# Mutating a minibinder against a DUF3606 domain-containing protein

The target was a DUF3606 domain-containing protein from Flavobacteriales: MSKETKKRNKYNEDILEAVSIRYGVTVDYVRKCLRDVRVGIVPDQIKKEYNQGAKALETVVEKTVQNFINK

The starting minibinder was: QKKKKKKKKKKKLKKKKKKLIIRRVLKKLYSALIRFEIIKETLNSKEAKKRFKRKYSKILSEYKELKEEFGFENEPEFKEFDEKIADVDKFLNS

Computed backbone of the complex, before any changes:
Amino acid sequence: MSKETKKRNKYNEDILEAVSIRYGVTVDYVRKCLRDVRVGIVPDQIKKEYNQGAKALETVVEKTVQNFINK
Amino acid sequence: QKKKKKKKKKKKLKKKKKKLIIRRVLKKLYSALIRFEIIKETLNSKEAKKRFKRKYSKILSEYKELKEEFGFENEPEFKEFDEKIADVDKFLNS
Repeated sequence: MSKETKKRNKYNEDILEAVSIRYGVTVDYVRKCLRDVRVGIVPDQIKKEYNQGAKALETVVEKTVQNFINK
Repeated sequence: QKKKKKKKKKKKLKKKKKKLIIRRVLKKLYSALIRFEIIKETLNSKEAKKRFKRKYSKILSEYKELKEEFGFENEPEFKEFDEKIADVDKFLNS
């Protein structure tokens, strides 16, 4: 069993895969960008797109769910 | 007095289960919407659109059932979801 499998559970796999497809890189490369192991203009674009998607997902879903609790 | 206390505890548990169901379905839906926005330029053939649509249609069906069951059609946040869904459906069927 590889220790890398548990670190993958920290990230949203759907967004990782989508970003990897758009930039033509592996999912592992996207993870390396997020950990700052890869730096530069393209890694910064990858990090920005992943983080924007992940933040939007959490914010929008939790805001919507809280609306129903307070109804 | 005892029945009123049990009714209140049952209502609280039902509300917690409702929250978990809504969160799960909305996470699936919004993840799919984000994925679409990121990869839509790669969806340049009917086959690519069909592959995306296969999983997406299941998620959309779950959302529609949830929407009817819990009646959230007029909430501002759900209106945004519906607008994004319409855009995706238009693209996939073009």

All structures and binding effects described here were computed rather than measured.

1. The combination L26→F, S31→R and E37→R was a large predicted loss for binding. In the binder's first helix, L26 had rested against target V61 and T64, whereas phenylalanine kept only T64. R31 formed a salt bridge with target D14, and position 37 stayed off the interface. Binder I34 also lost target I15 and G53, suggesting that the bulkier residues disturbed the helix's fit.

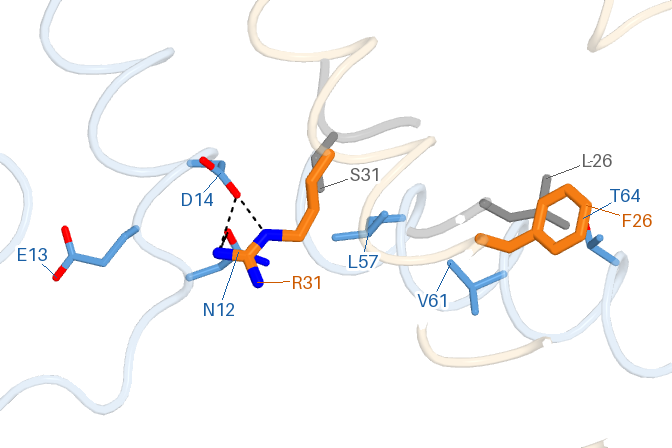
S31→R and L26→F near target D14, V61 and T64, with old side chains in gray, new ones in orange and target residues in blue. Only one of the repeated predictions is pictured each time, with dashes for its possible hydrogen bonds; the text follows the consensus of the predictions, so the two can differ.

2. The computed verdict on S31→L, R35→M and E77→Y was reduced binding. L31 gained packing around target I15 and L57, but methionine gave up R35's salt bridge to target E17. In the third helix, Y77 traded target N67 for K63 and T64, while binder F78 lost T64. No single mutation could be blamed.

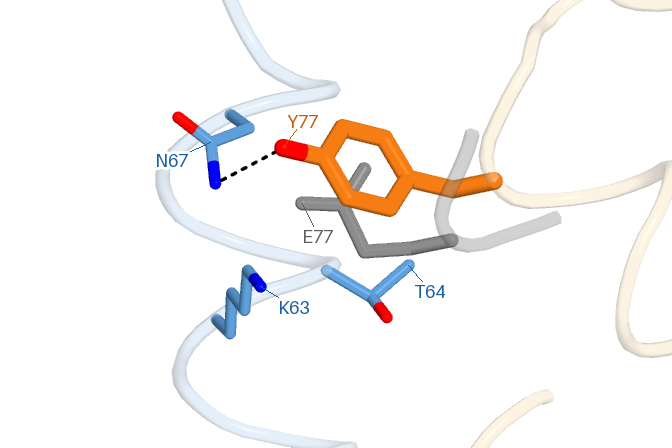
E77→Y beside target K63, T64 and N67.

3. Together, K15→R, R35→Q and F81→L made the design bind worse in the prediction. Each gave something up: position 15 left target I69, uncharged Q35 kept target A18 but lost the E17 bridge, and the smaller L81 no longer reached target V60.

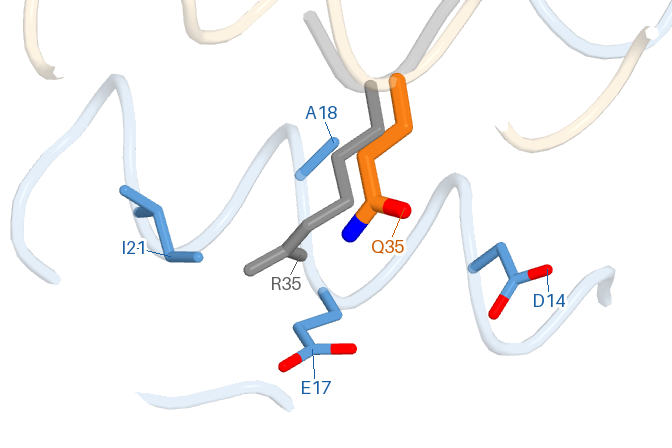
R35→Q near target D14, E17, A18 and I21.

4. Per the model, E77→D probably left recognition of the target intact. The shorter acid exchanged packing on target N67 for a salt bridge with target K71, apparently an even trade. The starting design remained the template.

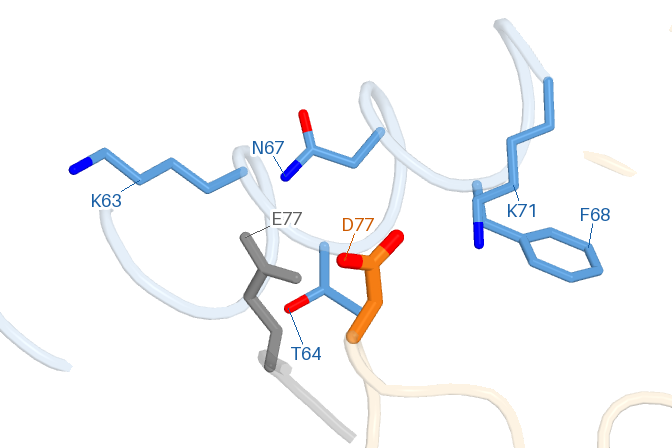
E77→D near target N67, F68 and K71.

5. T42→I was predicted to be binding-neutral. Threonine had only grazed target I21, and isoleucine settled against it. The extra hydrophobic contact, at the edge of the interface, brought no clear benefit and was not kept.

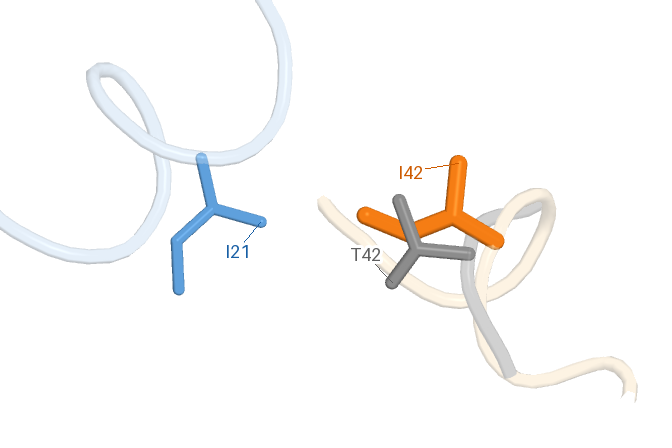
T42→I beside target I21.

6. For K19→E, Y30→L and E37→P, the modelled verdict was sharply reduced binding. E19 kept lysine's contacts with target V65 and I69, while L30 held target V60 and traded A56 and L57 for V61. Position 37 still made no steady contact, but proline tends to distort helices, which could explain why binder I34 and I38 both lost packing nearby.

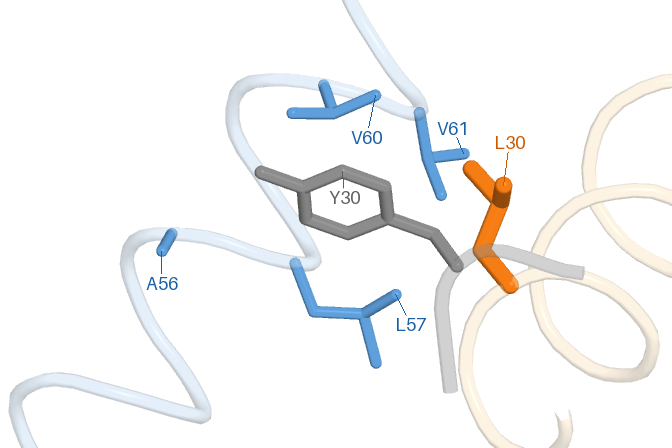
Y30→L among target A56, L57, V60 and V61.

7. With K15→M, R23→G and R35→I, the design was expected to bind about as well as the template. M15 left target I69, G23 lost the salt bridge to target E62, and I35 swapped the E17 bridge for packing on target D14. New hydrogen bonds from binder K16 and K19 to the target's tail may have compensated. The mutations were not retained.

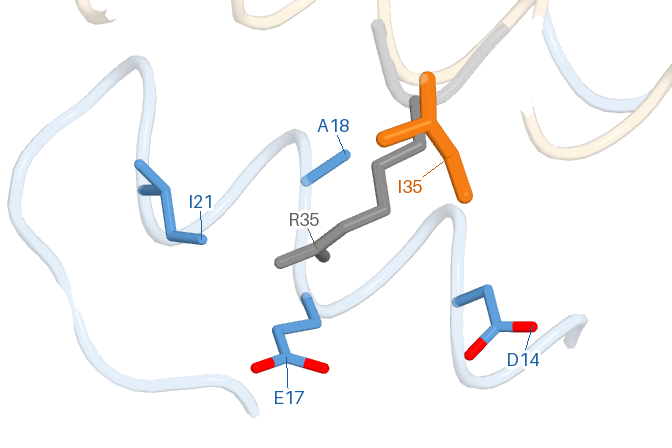
R35→I near target D14, E17, A18 and I21.

8. According to the model, K19→A, K27→R and E77→D probably enhanced recognition of the target. K27 had hardly reached the target, whereas arginine formed a salt bridge with E58 and lay against V61. The small A19 packed on target F68 and I69 in place of V65 and I69, and binder K15 gained a hydrogen bond to the target's K71 backbone. D77 kept target N67. Since E77→D alone had been neutral, the other two mutations were the likelier contributors. This mutant became the template.

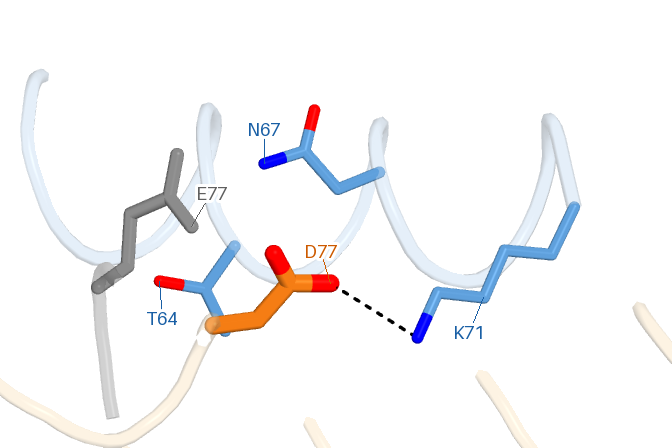
E77→D near target T64, N67 and K71, with the old binder overlaid on the new pose.

9. I34→F was a large loss for predicted binding. Isoleucine had fitted against target I15, G53 and L57. Phenylalanine exchanged L57 for A18, and binder I38, one turn along, lost target V19 and E49. The ring was probably too bulky for this spot.

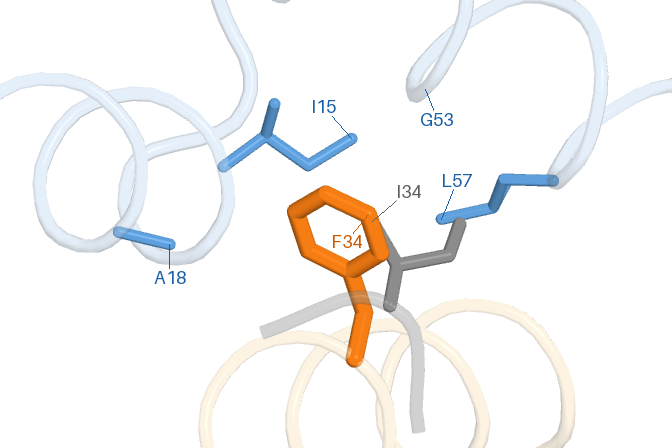
I34→F among target I15, A18, G53 and L57.

10. The verdict on Y30→L, S31→A and F81→Y was essentially unchanged binding in the model. L30 again gave up target A56 and L57, and A31 replaced serine's hydrogen bond to target N12 with packing on L57. Y81 added a hydrogen bond to target T64. Gains and losses may have cancelled, and the template stayed. This result also pointed away from Y30→L as the sole cause of mutant 6's drop.

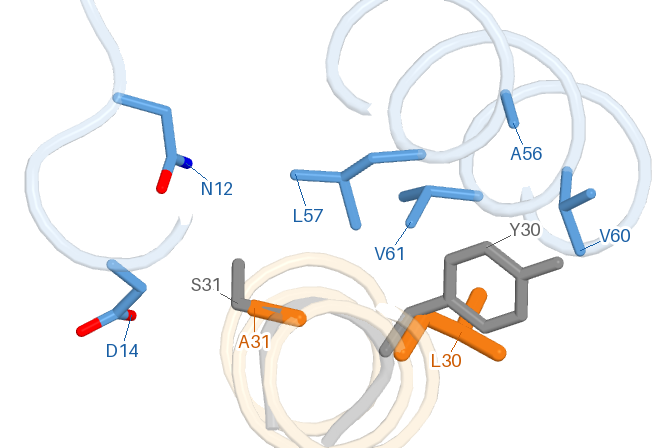
Y30→L and S31→A near target N12, D14, L57 and V60.

11. R23→L, F72→Q and F81→L made the design a poorer predicted binder. L23 kept target V65 but could not pair with E62. In the binder's loop, Q72 lost phenylalanine's contact with target F68, while L81 let go of target V60 and T64. As in mutant 3, leucine seemed too short at position 81, though neither mutant tested it alone.

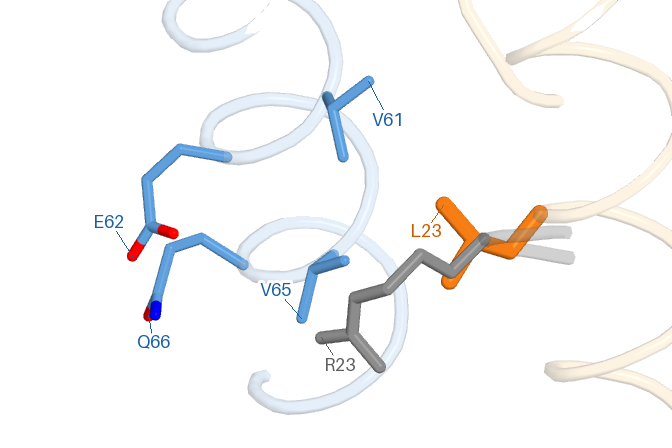
R23→L near target V61, E62, V65 and Q66.

12. Per the model, F81→Y probably improved recognition of the target. Tyrosine preserved the ring's packing on target V60 and T64 and added hydrogen bonds to T64 and the V60 backbone. The hydroxyl was the only chemical difference, so those bonds were the likely source of the gain. This mutant became the new template.

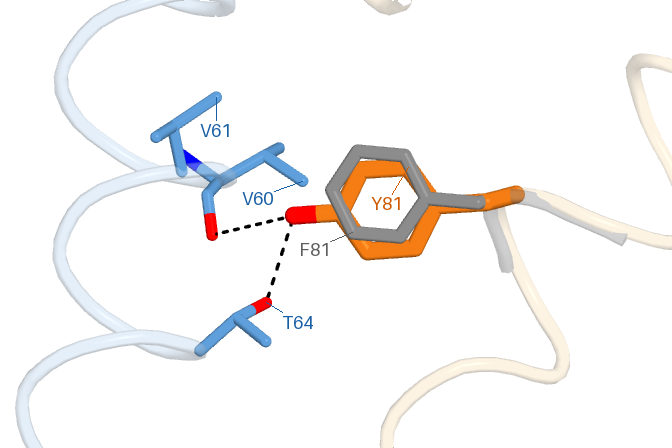
F81→Y beside target V60, V61 and T64.

13. The combination I22→G, A32→S and I38→A was a severe computed loss for binding. Glycine removed the side chain that had rested on target F68, and binder K15 lost its hold on that residue too. I38 had spanned target A18, V19, R22 and E49, but alanine reached only A18. S32 merely brushed target D14. Stripping hydrophobic packing from two distant parts of the helix was the probable cause.

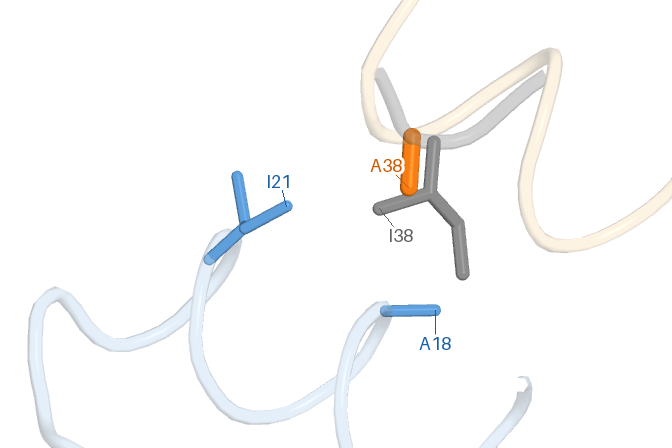
I38→A near target A18 and I21, with the old binder overlaid on the new pose.

14. The predicted verdict on R35→L was greatly reduced binding. Leucine packed against target D14, E17 and A18 but offered the two acids no positive charge, and distant K15 lost backbone hydrogen bonds to the target's tail. Losing the E17 bridge plausibly mattered, although mutant 7 had tolerated that loss alongside other changes.

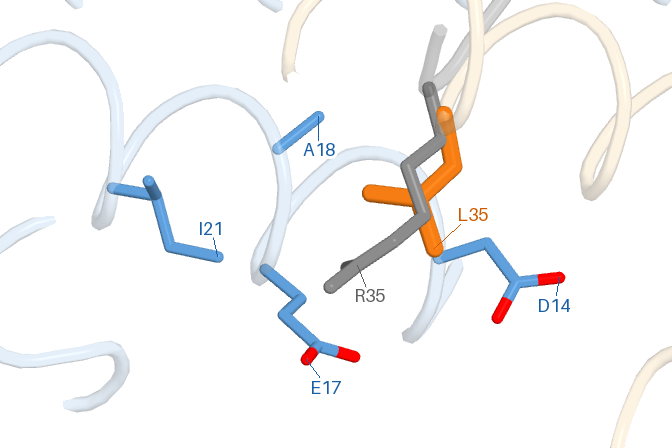
R35→L near target D14, E17, A18 and I21.

15. F72→L left the design binding no differently in the prediction. Leucine made only glancing contact with target F68, where phenylalanine had packed, so this loop contact seemed to contribute little. The template kept F72.

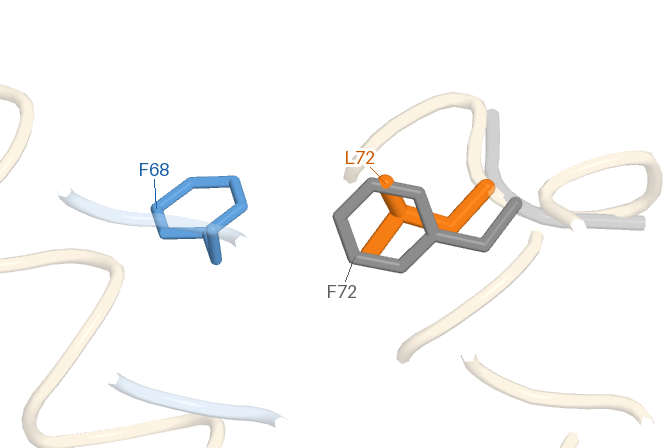
F72→L beside target F68.

16. By the model's account, I38→A probably impaired recognition of the target. Alanine again kept target A18 while losing V19, R22 and E49, and binder Y30 and I34 also shed contacts. The drop was smaller than in mutant 13, suggesting that another mutation there, most likely I22→G, had added to the damage.

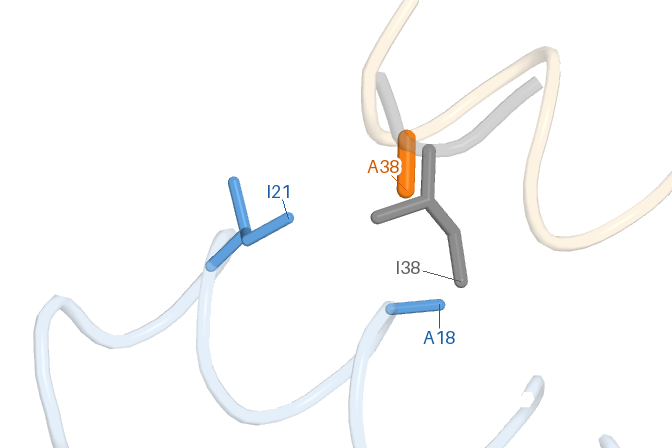
I38→A near target A18 and I21.

17. The set K8→A, R35→L and F72→L was a modelled loss for binding. Position 8 had no steady target contact either way, and L72 stayed on target F68. L35 again lacked the E17 bridge and was the main suspect, given its effect alone. The contacts did not explain why the loss was milder than in mutant 14.

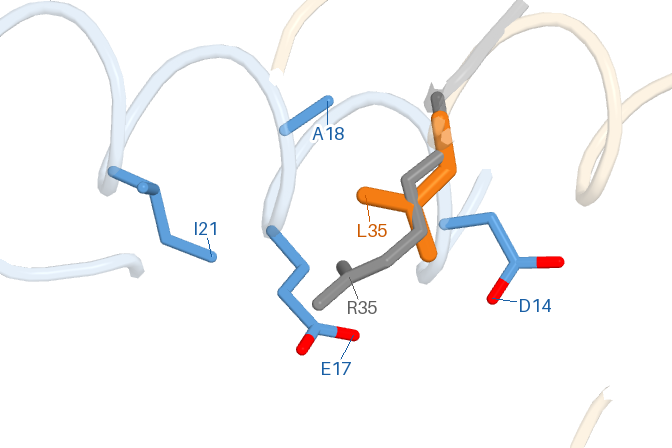
R35→L near target D14, E17, A18 and I21.

18. For K18→N, A19→V and R23→N, the computed verdict was weaker binding. N18 and V19 kept their predecessors' contacts around target F68, but N23 lost the E62 salt bridge, and binder K15 lost its hydrogen bond to the F68 backbone. The missing bridge may have contributed, though mutant 7 had managed without it.

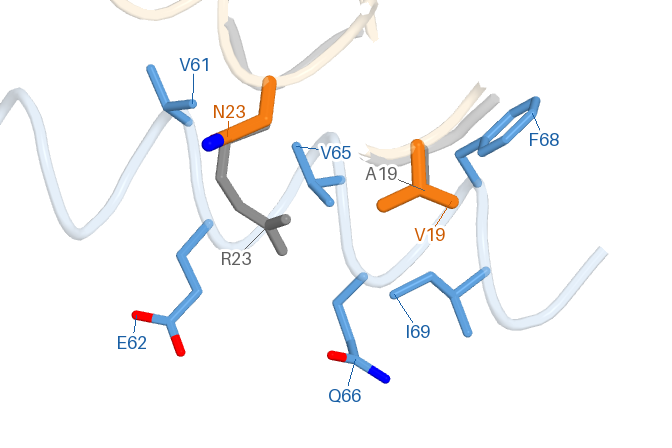
A19→V and R23→N near target E62, V65, F68 and I69.

19. A32→S was expected to make the design bind no differently. Neither residue made steady contact with the target, so the added hydroxyl had no partner there. The template kept its alanine.

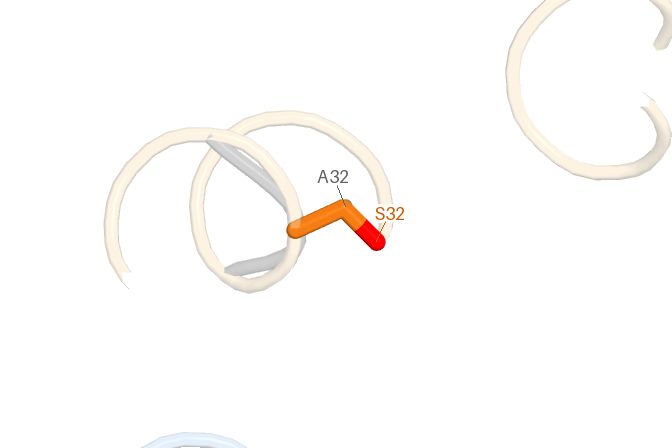
A32→S, with no target residue close enough to be drawn.

The best design was mutant 12, carrying K19→A, K27→R, E77→D and F81→Y. It was predicted to bind far better than the starting design, with a confidently modelled interface: QKKKKKKKKKKKLKKKKKALIIRRVLRKLYSALIRFEIIKETLNSKEAKKRFKRKYSKILSEYKELKEEFGFENEPDFKEYDEKIADVDKFLNS

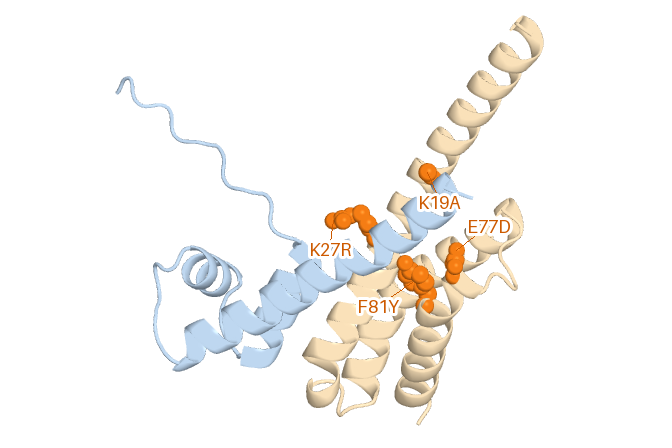
The final complex, with the target in pale blue, the binder in pale orange and side chains that differ from the start as orange spheres.

Overall, the predictions favored a long binder helix with well-fitted hydrophobic side chains. I34 sat against target I15, G53 and L57, and I38 against A18, V19, R22 and E49, with isoleucine preferred to a ring at 34 and to alanine at 38. L26 and Y30 covered the stretch from target A56 to T64, while A19 and I22 met F68, and K15 bonded to the backbone of the target's tail.

The favored design also paired arginines with target acids: R35 with E17, R27 with E58 and R23 with E62. Only R35 was tested alone. On the third helix, the clearest preference was tyrosine at 81, offering both a ring and a hydroxyl to target V60 and T64.

The predictions argued against leucine at 35 and, less directly, against leucine at 81, glycine at 22 and proline within the main helix. The modest substitutions tried alone at 32, 42, 72 and 77 made little difference.